The binder covered a surface of the ethyl tert-butyl ether degradation protein EthD, from unclassified Chloroflexota, where a helical stretch lies beside a strand. Small, uncharged side chains there are flanked by lysines and an arginine. All structures and binding effects described here were computed, not measured in a laboratory.

Target sequence: MTNEPVINVVATQCKPEDEEKFNKWYNEVHIPMIMKFKGVSEVTRYKLPKDSEEYPKYLAIYTFDNADAFKAFGTCPEMAAVQAEMKETWKDGMFTIKWRVQYETIQNWKR

Starting binder, 94 residues: SRIEELFAEYKEVVAEAAVAYEEFAAELREAKAAGDKEELEEAMEEADEVFKELGSELFDIYMEMQALSPKASLKLDDLNHEHVKMYAELEELQ

Modelled complex:
Amino acid sequence: MTNEPVINVVATQCKPEDEEKFNKWYNEVHIPMIMKFKGVSEVTRYKLPKDSEEYPKYLAIYTFDNADAFKAFGTCPEMAAVQAEMKETWKDGMFTIKWRVQYETIQNWKR
Amino acid sequence: SRIEELFAEYKEVVAEAAVAYEEFAAELREAKAAGDKEELEEAMEEADEVFKELGSELFDIYMEMQALSPKASLKLDDLNHEHVKMYAELEELQ
Repeated sequence: MTNEPVINVVATQCKPEDEEKFNKWYNEVHIPMIMKFKGVSEVTRYKLPKDSEEYPKYLAIYTFDNADAFKAFGTCPEMAAVQAEMKETWKDGMFTIKWRVQYETIQNWKR
Repeated sequence: SRIEELFAEYKEVVAEAAVAYEEFAAELREAKAAGDKEELEEAMEEADEVFKELGSELFDIYMEMQALSPKASLKLDDLNHEHVKMYAELEELQ
């Protein structure tokens, strides 16, 4: 495993009538709970500017310190709390994870 | 198919975690009731080692399944929740 950052990219979709509730929950509850895990250094959410039949509307990119941090996230107490909260809040369903994938850093450029 | 094999392997590891959970939970409850802080710490250290090894096995299976089919790997999420929940419950017992 490398010592470079790893990103977890999560693409989601929900019904249009649920978008306000979904985004509020994601921003105010879900991500703050995930950020309690010290191995996550940054989270950014994005949306498509126009709806698409092919591409999911919402994207979340989680930056983990390295591959070991991402692996540890899978078994940490913060993950347990996140999963429990999510299952209770959305027990009737409201969104779909369309895909989830990790990428390793090749190189980073910043101004 | 390889995806079906990986799913079955994942379930087996979670079943191993459930057995370990029952044993460690009993040990932790006994130590706590007895007020034996040294036994409580020792039992939790052992539980940490076992659950991290099981988590490592689950992680490897997940990554192999995801490489074959990212969509199929999402189906492991409920089983992963069972494992993580058991481990978190042990930590609450100490």

The binder's second and third helices formed the interface. Each mutant was built on the running best and compared with it, and every swap refers to the binder.

Y62I gave a far poorer predicted binder. Tyr62, in the second helix, had hydrogen-bonded to target Arg100. Isoleucine lacks both the reach and the hydroxyl for that bond, which may explain why no reliable complex was modelled.

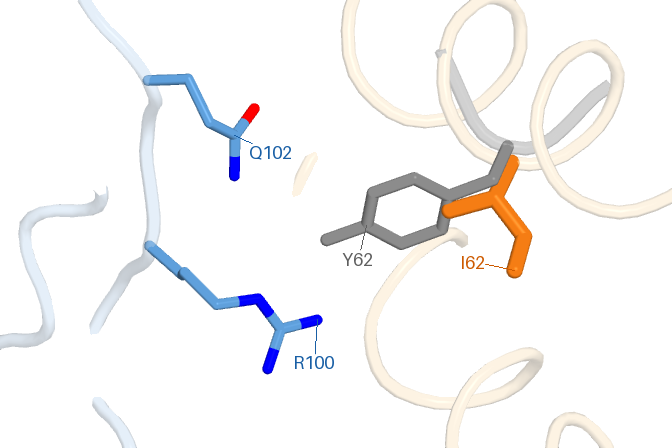
Y62I near target Arg100 and Gln102, with the old side chain gray, the new one orange and target residues blue. In every panel, a dashed line is a polar contact in that particular model; the description keeps to bonds found in a majority of the models.

The predicted effect of V84T was large and positive. In the third helix, Val84 had rested against target Thr75, Met79 and Ala80. Threonine, similar in shape, kept the Thr75 and Ala80 contacts and hydrogen-bonded to target Gln83, replacing binder His81 as its partner. The site seemed to suit a compact polar group, and this mutant became the running best.

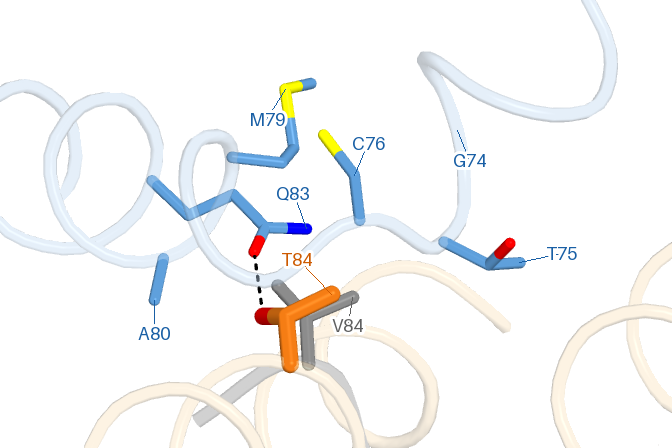
V84T with target Thr75, Met79, Ala80 and Gln83.

Y62M/H81Y/A88G/E91D was a much poorer predicted binder. Tyr81 extended its packing to target Lys87, but Met62 lost the Arg100 bond, and the shorter Gly88 and Asp91 no longer held target Pro77. These losses plausibly outweighed the gain.

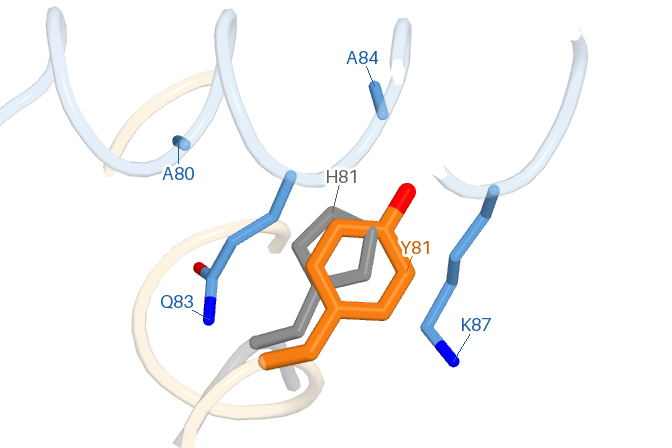
H81Y with target Gln83, Ala84 and Lys87.

For F59H/T84V, the predicted effect was strongly negative. His59, in the second helix, lay against target Phe70 and Lys71 as phenylalanine had. Valine gave up the threonine's bond to target Gln83, and this reversal of the earlier gain was the likelier cause.

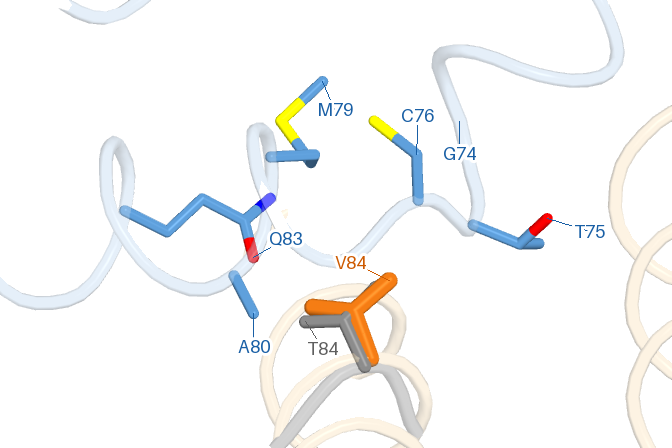
T84V with target Thr75, Met79, Ala80 and Gln83.

D77E/K85Y also produced a far poorer predicted binder, with no dependable placement on the target. Asp77 had formed a salt bridge with target Arg100, whereas Lys85 had only grazed target Ala80. The longer glutamate may have misplaced the charge, though the bulky tyrosine could also have interfered.

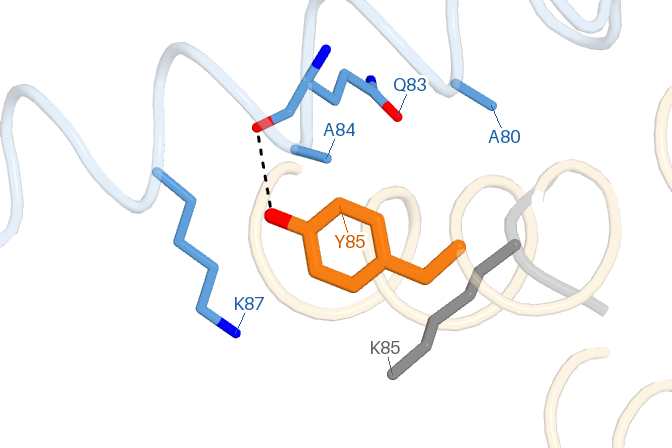
K85Y with target Ala80, Gln83, Ala84 and Lys87.

L74F/D77N/H83N/E91A had a large negative predicted effect and left the binding arrangement uncertain. These third-helix swaps altered residues that had touched target Ile97, Arg100, Thr75 and Pro77. Removing the charge that paired with Arg100 was one possible cause among several.

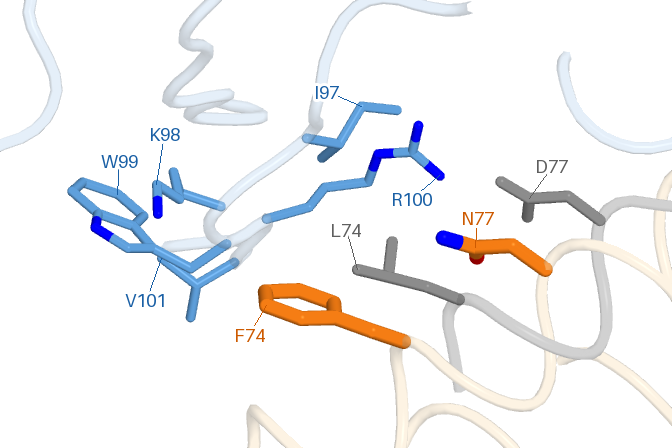
L74F and D77N with target Ile97, Lys98, Trp99 and Arg100.

S56D/T84L was a far poorer predicted binder, even though Asp56 turned a hydrogen bond with target Lys71 into a salt bridge. Leu84 packed much as valine had and could not bond to target Gln83, while binder Asn80 lost its bond to the backbone of target Gly74. A purely hydrophobic residue at 84 again appeared unsuitable.

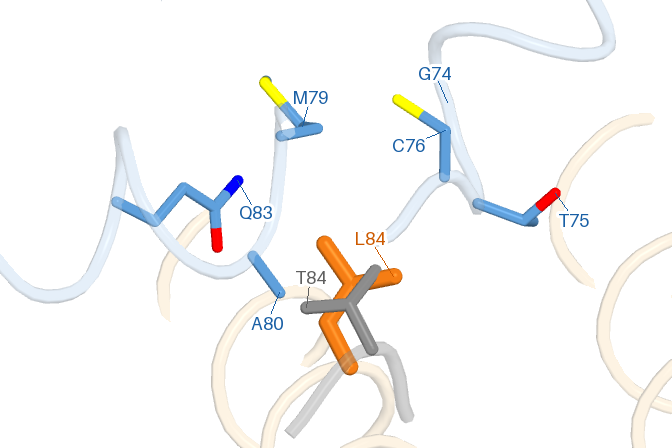
T84L with target Gly74, Thr75, Met79 and Gln83.

With F59H/H81F, the predicted effect was positive. His59 preserved the contacts with target Phe70 and Lys71. In the third helix, His81 had covered target Gln83 and Ala84, and Phe81 reached Ala80 and Lys87 as well. A nonpolar ring probably suited those methyl groups and side-chain stems, although neither swap was tested alone. Both entered the running best.

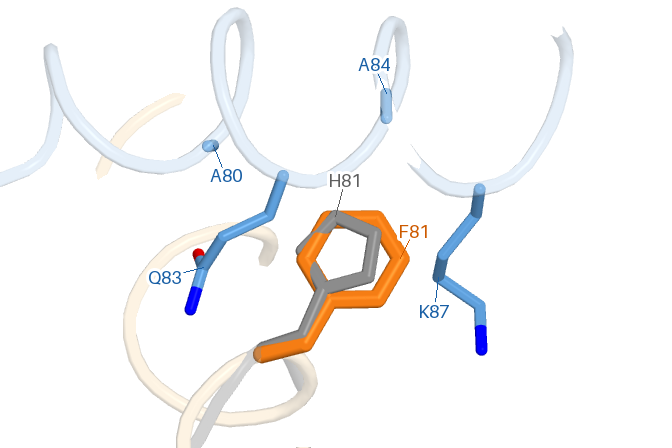
H81F with target Ala80, Gln83, Ala84 and Lys87.

G55S/F81P/Y87K/E91Q made a much poorer predicted binder, for which no trustworthy complex emerged. Proline removed the ring at 81 and may have distorted the helix, while the other swaps changed residues beside target Thr75 and Pro77.

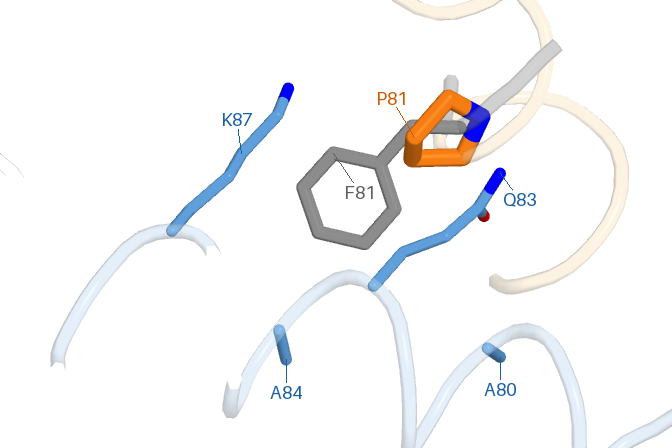
F81P with target Ala80, Gln83, Ala84 and Lys87.

The predicted effect of L28I/G55A/Y62E/H83F was large and negative. Ile28 stayed off the interface, and Ala55 and Phe83 packed against target Thr75. Despite its complementary charge, Glu62 only brushed target Arg100, and binder Tyr87 and Ala88 slipped off target Pro77. Charge alone seemed no substitute for the tyrosine.

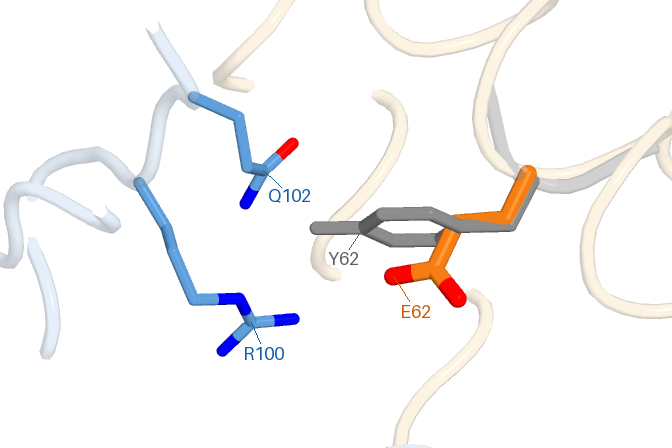
Y62E with target Arg100 and Gln102.

A88F yielded a far poorer predicted binder. Alanine had touched target Pro77, and phenylalanine added target Ala80, with new polar bonds appearing elsewhere. The contacts did not explain the decline, though the ring may have been too bulky for this spot.

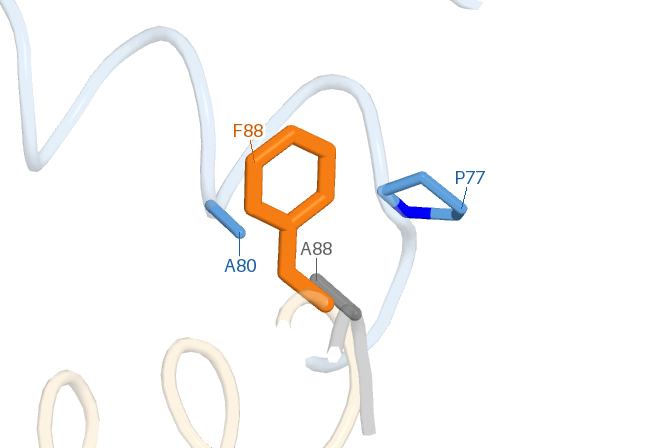
A88F with target Pro77 and Ala80.

S56R/D60Y/F81Y/Y87F had a strongly negative predicted effect. Arg56 lost the serine's hydrogen bond to target Lys71 and brought a positive charge near it, although Tyr60 bonded there instead. Phe87 stayed on target Pro77, but binder Ala88 left it, and Tyr81 lost target Ala80. No single swap could be blamed.

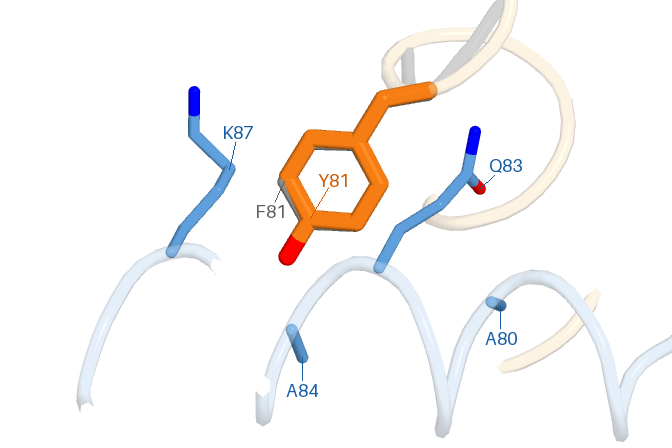
F81Y with target Ala80, Gln83, Ala84 and Lys87.

F81A was a poorer predicted binder. Of the patch the ring had covered, alanine reached only target Gln83. The salt bridge from binder Asp78 to target Lys87 also vanished, as did the packing of binder Tyr87 and Ala88 on target Pro77. The ring therefore seemed to help seat the whole helix.

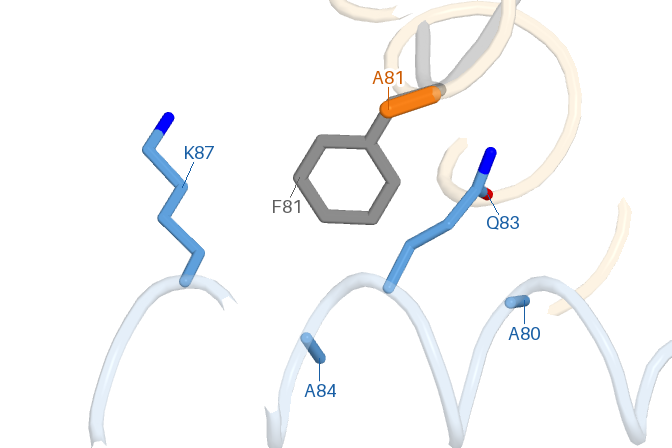
F81A with target Ala80, Gln83, Ala84 and Lys87.

For Y62D/L74W/F81T/T84Y, the predicted effect was large and negative, and the model gave no convincing complex. The mutant removed the rings facing target Arg100 and Ala84 and put bulky ones where Leu74 and Thr84 had packed. Any of these changes could have disrupted the fit.

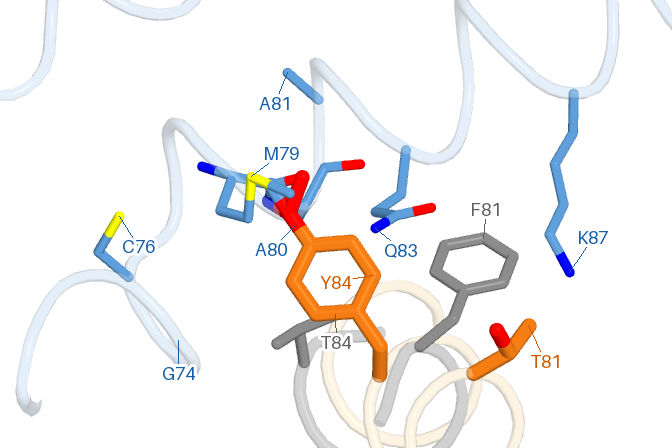
T84Y and F81T with target Met79, Ala80, Gln83 and Lys87.

K85F/E91K left predicted binding essentially unchanged and was not kept. Phe85 grazed target Ala80 as lysine had. Lys91 still lay against target Pro77 and ended the like-charge pairing with target Glu78, suggesting that this repulsion had cost little.

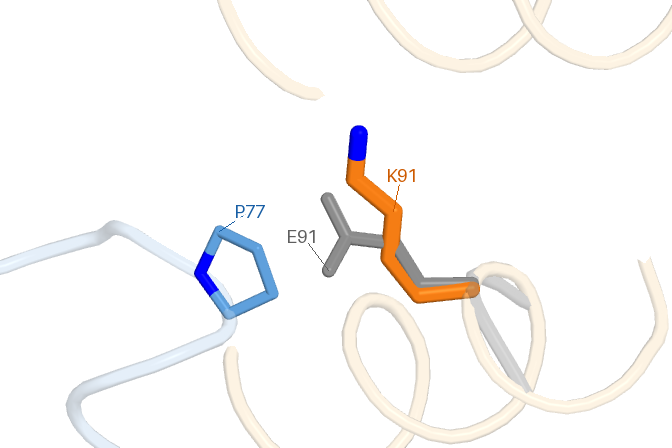
E91K with target Pro77.

K52E/S69D/P70N/L74F was a better predicted binder. Glu52 and the loop residue Asp69 made no lasting target contact. At the start of the third helix, Asn70 packed against target Trp99 and hydrogen-bonded to the Arg100 backbone, where proline had made no steady contact. Phe74 added target Lys98 and Trp99 to the leucine's Ile97 and Arg100, and binder Asp60 gained a salt bridge with target Lys71. Fuller engagement of the strand may have helped, and all four swaps joined the running best.

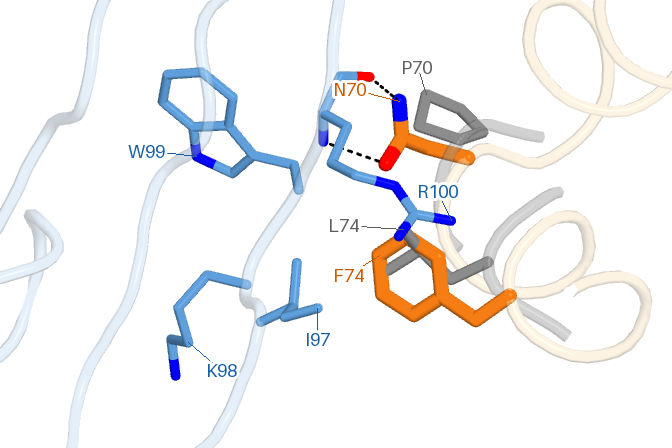
L74F and P70N with target Ile97, Lys98, Trp99 and Arg100.

The predicted effect of K71A/F74M/D77N/N80R was strongly negative. Ala71 lost a marginal contact with target Lys98, and Met74 covered less of the strand. Asn77 reduced the salt bridge with target Arg100 to a hydrogen bond, while Arg80 gave up the target Gly74 backbone and placed a like charge near Arg100. Electrostatics probably contributed, and binder Thr84 also lost its bond to target Gln83.

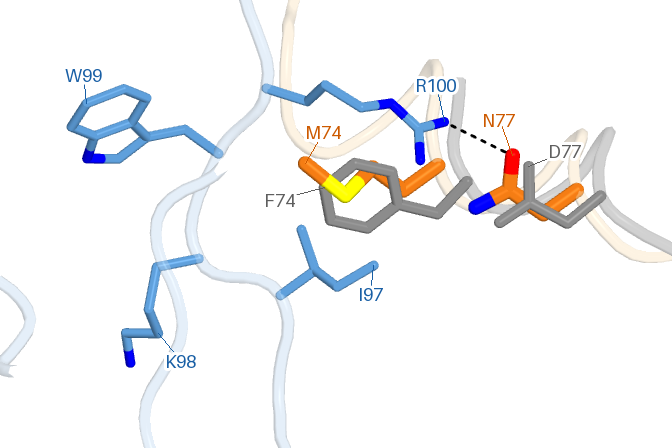
F74M and D77N with target Ile97, Lys98, Trp99 and Arg100.

F74Q had about a neutral predicted effect and was not adopted. Glutamine traded the ring's broad packing for contact with target Ile97 and a hydrogen bond to its backbone. The polar bond apparently compensated, so a ring was not essential here.

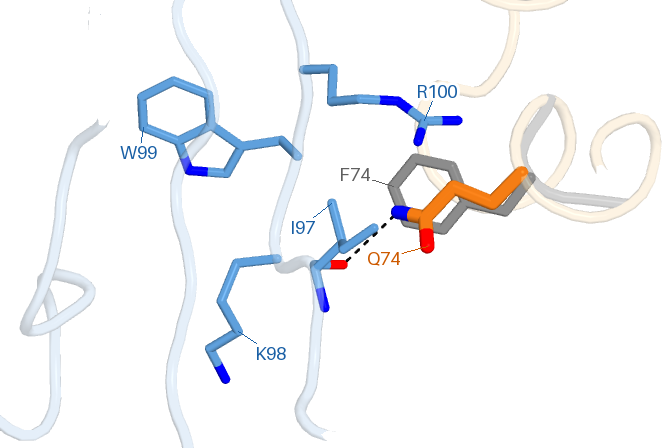
F74Q with target Ile97, Lys98, Trp99 and Arg100.

Y21H/E57R was neither a clearly better nor a clearly poorer predicted binder, and the running best stood. These positions, in the first and second helices, made no steady target contact before or after the swaps.

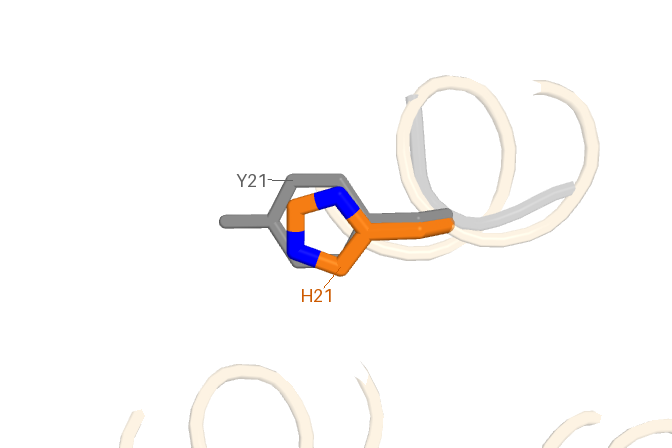
Y21H, with no target residue close enough to be drawn.

The best design overall carried K52E/F59H/S69D/P70N/L74F/H81F/V84T. It was a far better predicted binder than the start, with a confidently modelled interface.

Final sequence: SRIEELFAEYKEVVAEAAVAYEEFAAELREAKAAGDKEELEEAMEEADEVFEELGSELHDIYMEMQALDNKASFKLDDLNFEHTKMYAELEELQ

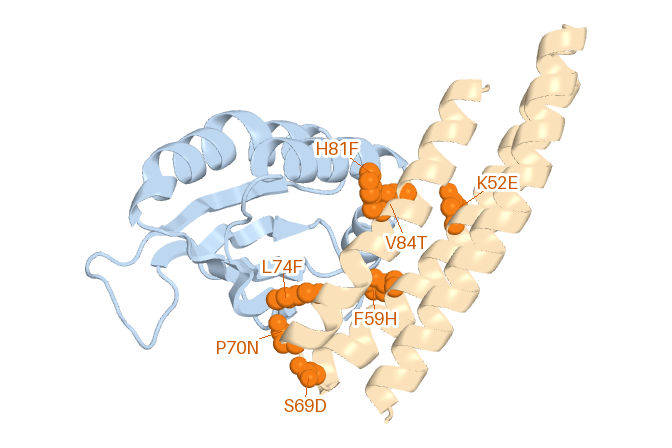
The final complex, with the target pale blue, the binder pale orange and side chains that differ from the start as orange spheres.

Against the target's helical stretch, the predictions favored a compact hydrogen-bonding residue at binder position 84, where threonine reached target Gln83 and outperformed valine. They favored phenylalanine at 81, spread across target Ala80, Gln83, Ala84 and Lys87, and alanine over a large ring at 88, beside target Pro77.

Along the strand, they favored keeping binder Tyr62 and Asp77 as partners for target Arg100, though only the tyrosine was swapped on its own. Binder position 74 accepted either a packing ring or an amide that bonded to the target backbone, and Asn70 offered a similar backbone bond, with its separate contribution unknown. The changes to avoid, by these predictions, were removing the rings at 62 and 81, putting purely hydrophobic side chains at 84 or bulk at 88, and, less certainly, bringing positive charge near target Arg100 or Lys71.